Computational notebook: an antibody against a HEAT repeat domain-containing protein

The target is a HEAT repeat domain-containing protein from Flavobacterium.

Target sequence: MIYDNYLFKSKEEVIGLLNTGSSENIITALIGAVNGIDDWFWLEGLCLNYLHHTDFWVSKTAINSLGDIARIHKVLNVEKVLSELKLIKENKLSGLIRETVLDIELFVK

Starting antibody, heavy-chain and light-chain variable domains, each numbered sequentially along the chain: VH: EVQLVESGGGLVQPGGSLRLSCAASGFYGLDPGPHWVRQAPGKGLEWVASIDLLADSTYYADSVKGRFTISADTSKNTAYLQMNSLRAEDTAVYYCARLDRRLWANGSYGLAYWGQGTLVTVSS VL: DIQMTQSPSSLSASVGDRVTITCRASQSIGNNLAWYQQKPGKAPKLLIYSASSLQSGVPSRFSGSRSGTDFTLTISSLQPEDFATYYCQQGSISSPPLTFGQGTKVEIK

Folding the sequences together gives this model.
């Protein structure tokens, strides 16, 4: 898959896409936000808000984006993030959750 | 479990000031903001103010605009309502309320969590 | 600004009755409407969100529906604990202001 430029420098631009409610736009906003926004606390909050979305691909993207924040910013509220990941019961996501937890443990001091 | 606890209500003279607090537990991450809703004795519910923590923007009912300021300290998981130039018609129980972030993320905006309320009485 | 006209302002009913409460929006709000129950001395409790979706923990005798700008809360078989005041509410942080209906007091006949 070839991406379009998924990089946003503006929180306003990200929120505009999120407010459309479209799963495709939410996924684009999450990826673009993590790639372009410097505010790790805001990014963490954003990802946590979409973690339990009813669209499987939105939830999957939110989980993967938490791992990306850990790799890029080296900081998260680890206890909070891990407790929220534990609440996800979807079996199809268990492998990604495991990988994401490993990334958090590896990159966040 | 999400819990909201308001504090800071009391008796104040017209023209006075109070600061209300809403301490939250069980919230993780940023969500579209705390809301303040008030209810005058024997009356209905009236929205007062909201803060959108994601967009860093604030909104006020016309009746309080310029007099009240909503804010939040995310490190303390606490929202505030600074009330200045209080008037008799501001007498009410003040509730804080919040969305369920899972519902919000899916386009739903019901206020799922409410505190017990704190009474503000503005009287000579 | 959007006005919410709630009717009736009060009603008397017996246990087991079917109760219907209506809110009308002054303009289109889509499905962005919530219903709350409030008992004296207590905070409001969310019953219905998005016009028709039942909040977790709310008994299935409560239901919501929409026809255009007319919204209805129905209690299929009134129980003793349902005697309360009910409010509709429109608006959100994405679309302020928030507006409540005037309330409907449901009393024992």
């Amino acid at each position: 898959m070839i991406y379009d430029n998924y990089l946003f420098k503006s929180k306003e631009e990200v929120i505009g896409l999120l407010n459309t409610g479209s799963s495709e736009n939410i996924i684009t906003a999450l990826i673009g936000a993590v790639n372009g926004i410097d505010d790790w606390f805001w990014l963490e909050g954003l990802c946590l808000n979409y973690l339990h979305h009813t669209d499987f691909w939105v939830s999957k993207t939110a989980i993967n984006s938490l791992g990306d924040i850990a790799r890029i910013h080296k900081v998260l509220n680890v206890e909070k993030v891990l407790s929220e990941l534990k609440l996800i019961k979807e079996n199809k996501l268990s492998g990604l959750i495991r990988e994401t937890v490993l990334d958090i443990e590896l990159f966040v001091k | 479990e999400v819990q909201l606890v308001e504090s800071g209500g009391g008796l104040v003279q017209p023209g006075g000031s109070l600061r209300l607090s809403c301490a939250a537990s069980g919230f993780y991450g940023l969500d579209p903001g705390p809301h303040w809703v008030r209810q005058a004795p024997g009356k209905g519910l009236e929205w007062v103010a909201s803060i959108d923590l994601l967009a860093d923007s604030t909104y006020y009912a016309d009746s309080v605009k310029g007099r009240f300021t909503i804010s939040a300290d995310t490190s303390k998981n606490t929202a505030y309502l600074q009330m200045n130039s209080l008037r008799a018609e501001d007498t009410a129980v003040y509730y804080c309320a919040r969305l369920d972030r899972r519902l919000w993320a899916n386009g739903s905006y019901g206020l799922a969590y409410w505190g017990q309320g704190t009474l503000v009485t503005v009287s000579s | 600004d959007i006005q919410m006209t709630q009717s009736p302002s009060s009603l008397s009913a017996s246990v087991g009755d079917r109760v219907t409460i209506t809110c009308r929006a002054s303009q289109s709000i889509g499905n962005n409407l919530a219903w709350y129950q409030q008992k004296p001395g207590k905070a409001p409790k969310l019953l219905i969100y998005s016009a028709s979706s039942l909040q977790s923990g709310v008994p299935s005798r409560f239901s919501g529906s929409r026809s255009g700008t007319d919204f209805t809360l129905t209690i299929s078989s009134l129980q003793p604990e349902d005697f309360a005041t009910y409010y509709c509410q429109q608006g959100s942080i994405s679309s302020p202001p928030l507006t409540f209906g005037q309330g409907t007091k449901v009393e024992i006949k």

Structures and outcomes alike are computed, not measured: a model scores each predicted interface, and the changes in binding are read from that.

Round 1 makes the swap A105R in the third heavy-chain CDR. It is predicted to impair binding, so the parent sequence stays as it was. Heavy-chain A105 sits against target Y50, and its backbone hydrogen-bonds to target H53. With R105 the model no longer settles on a confident placement, so there are no new contacts to read. A likely reason is size: arginine is long and charged, where alanine is small enough to sit close to the target.

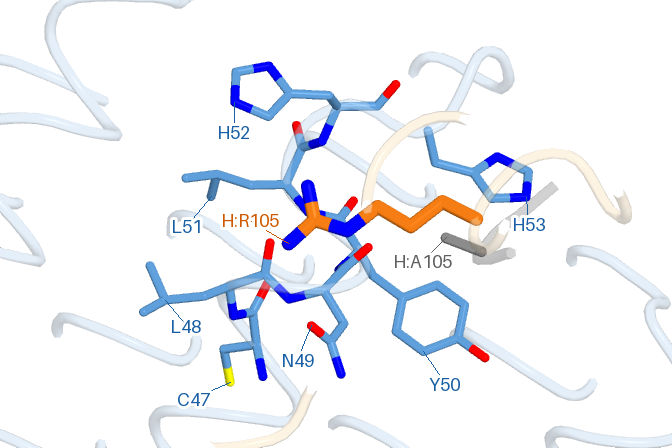
Heavy-chain A105R laid onto the earlier design's pose, with the old side chain in gray, the new one in orange and target residues C47, L48, N49, Y50, L51, H52 and H53 in blue. Each close-up shows one of several predicted models, with close polar atoms joined by dashes; the text counts only contacts that most of the models share.

Round 2 turns to the same loop with heavy-chain R102E. The variant ranks lower than the parent sequence, which is kept. R102 lies against target H52. Once it becomes glutamate, the predicted complex loses its confident arrangement. The swap replaces a long positive side chain with a shorter negative one, and that reversal of charge probably suits the surroundings of H52 poorly.

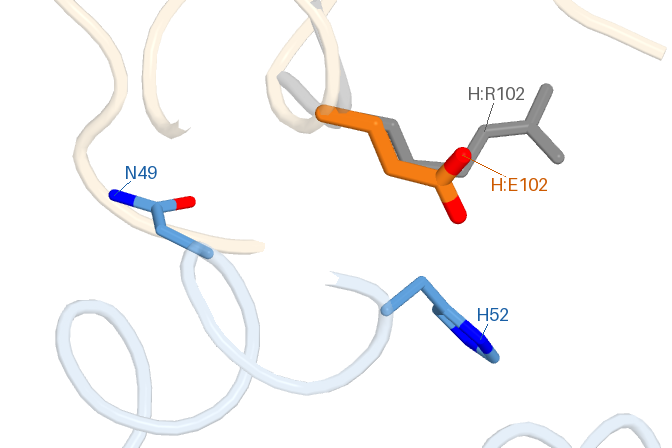
Heavy-chain R102E, with target residues N49 and H52.

Round 3 tries L30P in the first heavy-chain CDR. Predicted binding is essentially unchanged, and the parent sequence keeps its leucine. L30 packs against target F41 and W42, while its backbone hydrogen-bonds to target N49. P30 keeps the contact with W42 and the backbone bond but gives up F41. Proline is still nonpolar, which may be why so little is lost overall.

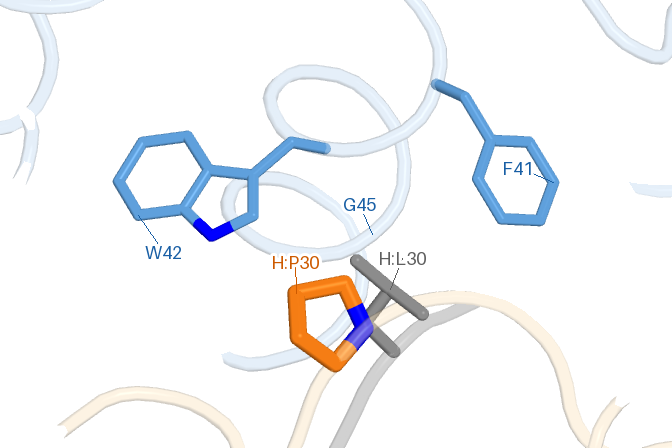
Heavy-chain L30P, with target residues F41, W42 and G45.

Round 4 moves one residue along, to heavy-chain D31E. This swap is computed to be unfavorable and is not carried forward. D31 makes only slight contact with target N49, and the E31 version has no confidently predicted pose. Glutamate has the same charge as aspartate and is just a little longer, so the contacts alone do not explain the drop.

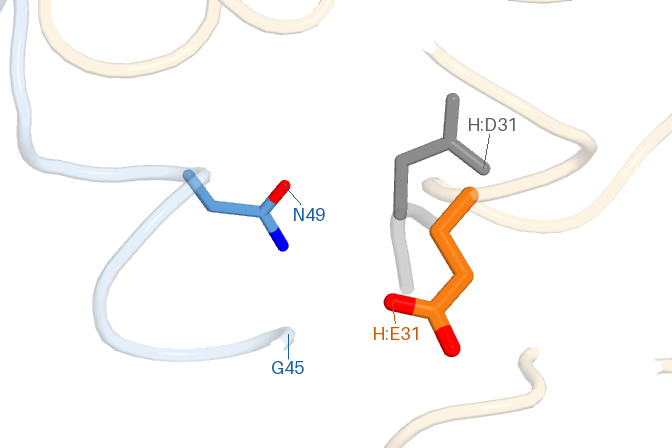
Heavy-chain D31E laid onto the earlier design's pose, with target residues G45 and N49.

Round 5 places histidine in the second heavy-chain CDR, as L54H. It is predicted to be damaging, and L54 remains. That leucine packs on target I15 and W42, and its backbone hydrogen-bonds to W42. With H54 the model finds no reliable placement. Histidine is more polar than leucine, so it is probably a weaker partner for the greasy side chains of I15 and W42.

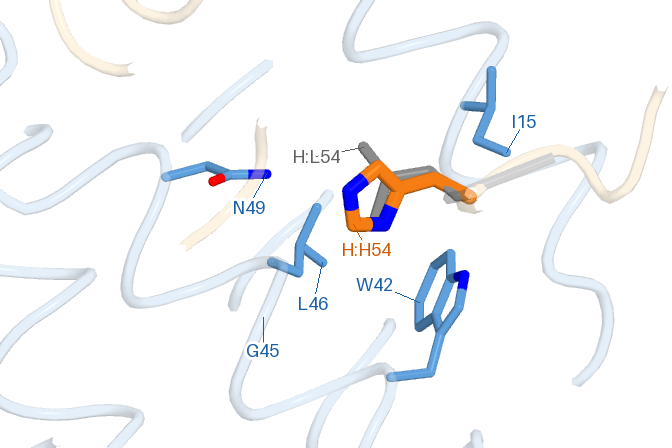
Heavy-chain L54H laid onto the earlier design's pose, with target residues I15, W42, G45, L46 and N49.

Round 6 changes the neighboring residue, with heavy-chain A55L. Predicted binding is improved, and L55 enters the parent sequence. A55 only grazes target I15, whereas L55 packs on target K11, E12 and I15. The larger nonpolar side chain likely gains by covering I15 and the carbon-rich parts of K11 and E12, which a methyl group is too small to do.

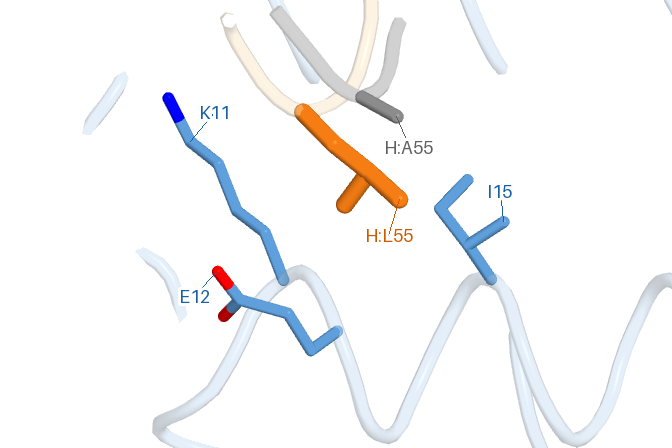
Heavy-chain A55L, with target residues K11, E12 and I15.

Round 7 returns to position 54 with heavy-chain L54T, now alongside L55. The swap is predicted to impair binding severely, and the parent sequence is unchanged. L54 still packs on target I15 and keeps its backbone hydrogen bond to W42. T54 leaves the model without a confident pose. Threonine is smaller and more polar than leucine; as with histidine in round 5, the loss of nonpolar surface is a plausible cause.

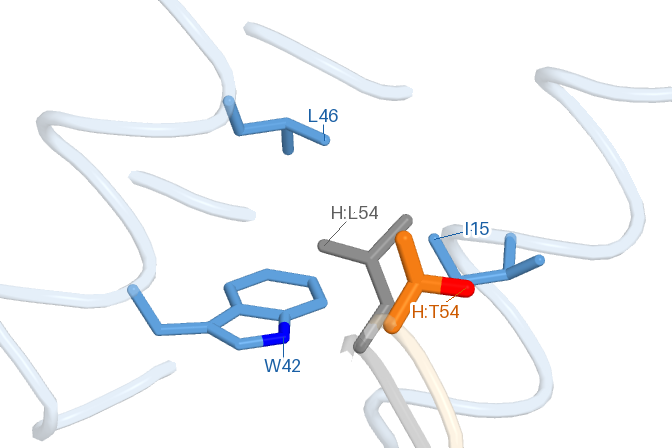
Heavy-chain L54T, with target residues I15, W42 and L46.

Round 8 swaps a polar residue for a greasy one in the third heavy-chain CDR: N106L. It ranks far lower than the parent sequence and is dropped. The N106 side chain hydrogen-bonds to target H53 and T54, including the backbone of T54, and also packs on H53. L106 yields no dependable pose. A leucine side chain cannot form hydrogen bonds, so it has no way to replace those that N106 supplies.

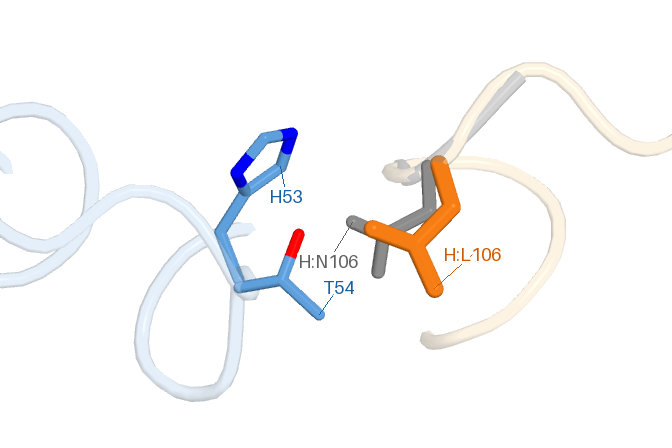
Heavy-chain N106L, with target residues H53 and T54.

Round 9 tests the same position with N106D, a swap that nearly preserves the size of the side chain. It too is computed to be strongly unfavorable, so N106 stays. The same hydrogen bonds to target H53 and T54 are at stake, and again the predicted placement is not confident. Aspartate is close to asparagine in shape but carries a negative charge and lacks the amide group. Being polar and of the right size therefore does not seem to be enough here; the neutral amide itself appears to matter.

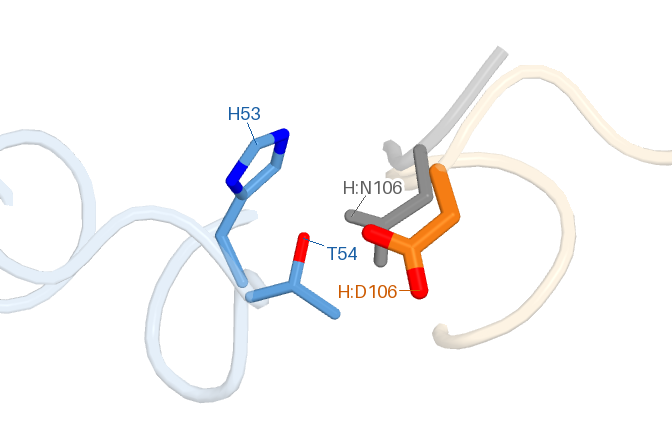
Heavy-chain N106D, with target residues H53 and T54.

Round 10 goes back to position 31 with heavy-chain D31L. This one is predicted to be advantageous, and L31 joins L55 in the parent sequence. D31 has no lasting contact with the target at this stage, while L31 packs on target N49. Elsewhere, heavy-chain R102 picks up a hydrogen bond to target H52. Taken with the poor showing of E31, the result suggests that an uncharged, nonpolar side chain suits this spot better than an acid.

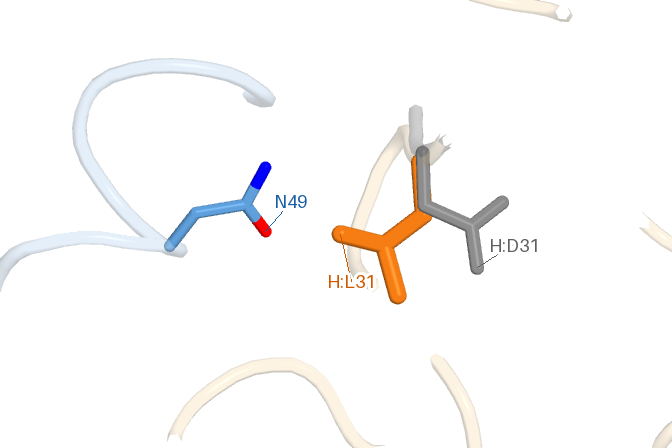
Heavy-chain D31L, with target residue N49.

Round 11 fills in a glycine with heavy-chain G107N. Predicted binding is improved by a wide margin, and N107 is carried forward. G107 has no steady contact with the target. N107 packs on target G21, and its side chain hydrogen-bonds to the backbone of target L18. Glycine has no side chain to offer, so the likely gain is a new polar contact from a residue that previously contributed none.

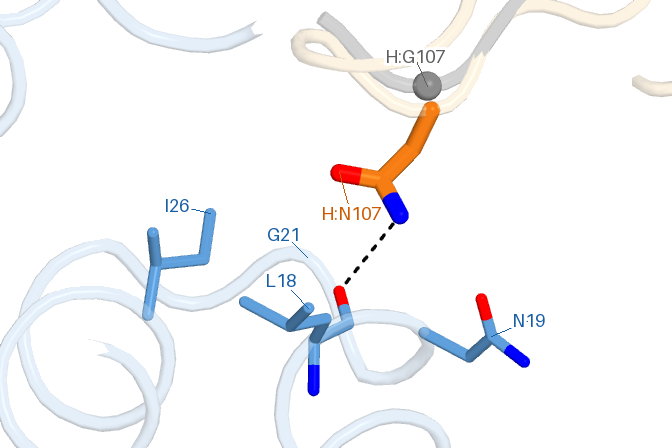
Heavy-chain G107N, with target residues L18, N19, G21 and I26.

Round 12 runs the reverse of round 6, heavy-chain L55A, in the newer parent sequence. The swap is predicted to be damaging, and L55 stays. Its packing on target K11, E12 and I15 shrinks to a light touch on I15. Heavy-chain L54 gains a contact with target L46, but heavy-chain W104 loses one with that same residue. The lost nonpolar surface at position 55 is the simplest explanation, and it agrees with round 6.

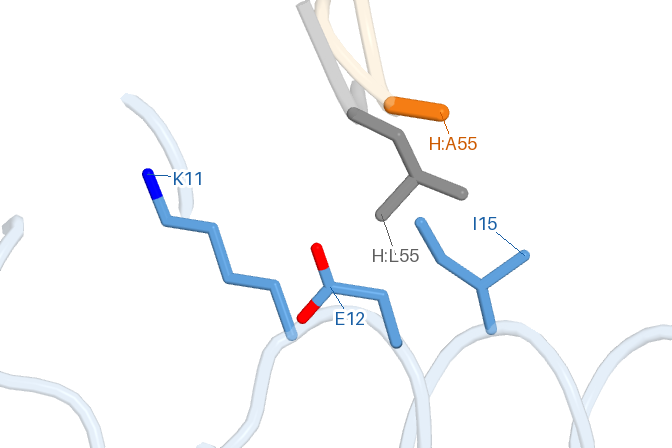
Heavy-chain L55A, with target residues K11, E12 and I15.

Round 13 asks whether a longer polar side chain can serve at position 107, with heavy-chain N107R. Its predicted binding is greatly reduced, and N107 is kept. R107 still finds partners: it hydrogen-bonds to the backbone of target N19 and packs on N19 and G21. Its neighbors fare less well, as W104 loses its contact with target L46, and N106 loses both its packing on T54 and its bond to the T54 backbone. The bulkier, charged arginine may be disturbing the rest of the loop.

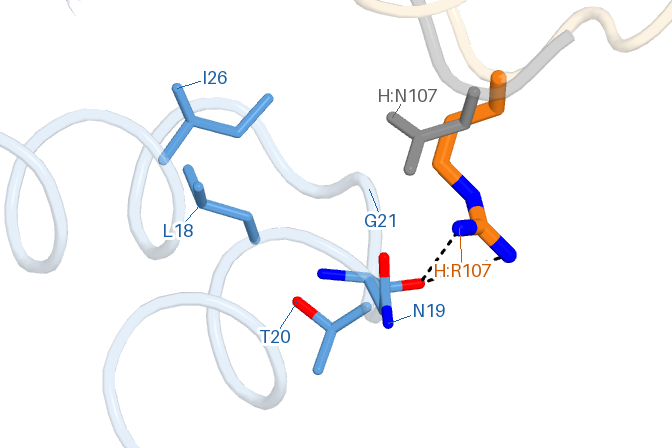
Heavy-chain N107R, with target residues L18, N19, T20, G21 and I26.

Round 14 revisits position 30 with heavy-chain L30Y. The variant ranks higher, and Y30 is taken into the parent sequence. L30 packs on target F41, W42 and G45, with a backbone hydrogen bond to N49. Y30 keeps F41 and W42 but loses G45 and that bond. Meanwhile heavy-chain Y28 gains packing on target F41 and E44 and a hydrogen bond to E44. An aromatic ring is a natural partner for F41 and W42, though the shift at Y28 may account for part of the gain.

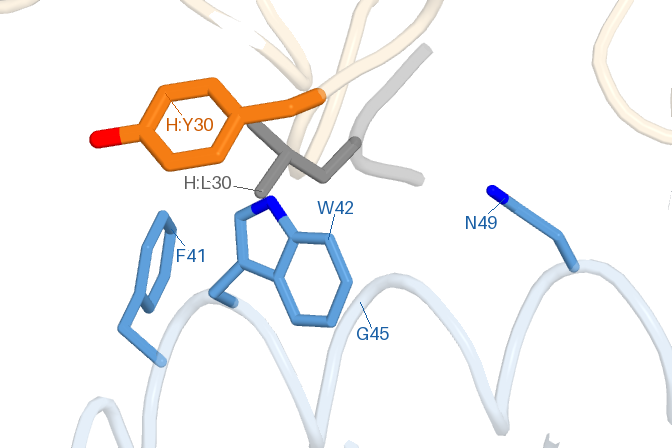
Heavy-chain L30Y, with target residues F41, W42, G45 and N49.

The best design overall is the one from round 14. It carries four heavy-chain swaps, L30Y, D31L, A55L and G107N, and is predicted to bind far better than the starting antibody.

Final antibody, heavy-chain and light-chain variable domains: VH: EVQLVESGGGLVQPGGSLRLSCAASGFYGYLPGPHWVRQAPGKGLEWVASIDLLLDSTYYADSVKGRFTISADTSKNTAYLQMNSLRAEDTAVYYCARLDRRLWANNSYGLAYWGQGTLVTVSS VL: DIQMTQSPSSLSASVGDRVTITCRASQSIGNNLAWYQQKPGKAPKLLIYSASSLQSGVPSRFSGSRSGTDFTLTISSLQPEDFATYYCQQGSISSPPLTFGQGTKVEIK

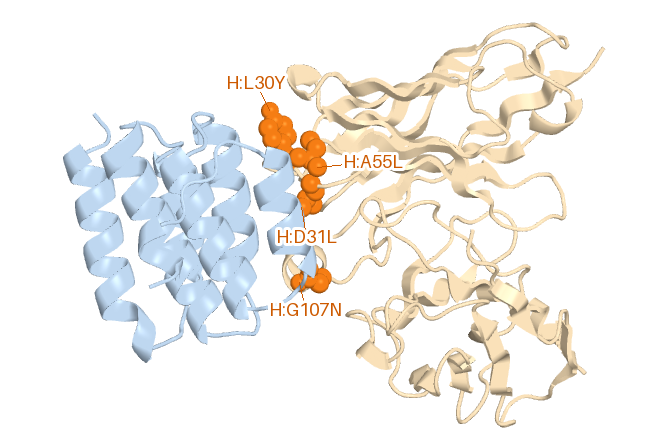
The whole final complex, with the target in pale blue, the binder in pale orange and the side chains that differ from the start as orange spheres.

What does this target want from a binder? The predicted interface rests on the three heavy-chain CDRs, with no light-chain residue among its main contacts. In the second, the predictions favor leucine at both 54 and 55, facing target I15, W42, K11 and E12; histidine or threonine at 54 and alanine at 55 all fare worse. In the first, they favor a nonpolar residue at 31 over either acid. At 30, tyrosine is preferred beside F41 and W42, while leucine and proline come out about equal to each other.

The third CDR is more exacting. N106 looks hard to replace, since neither leucine nor aspartate is tolerated opposite H53 and T54. At 107, asparagine is favored over glycine and far over arginine, so a new polar contact appears to help only when the side chain is modest in size and uncharged. A small residue at 105 and a positive one at 102 are also preferred, though each rests on a single swap. Heavy-chain Y28, R101 and W104 contact the target throughout, R101 through a salt bridge with E84, but they were never varied, so their importance is still an inference.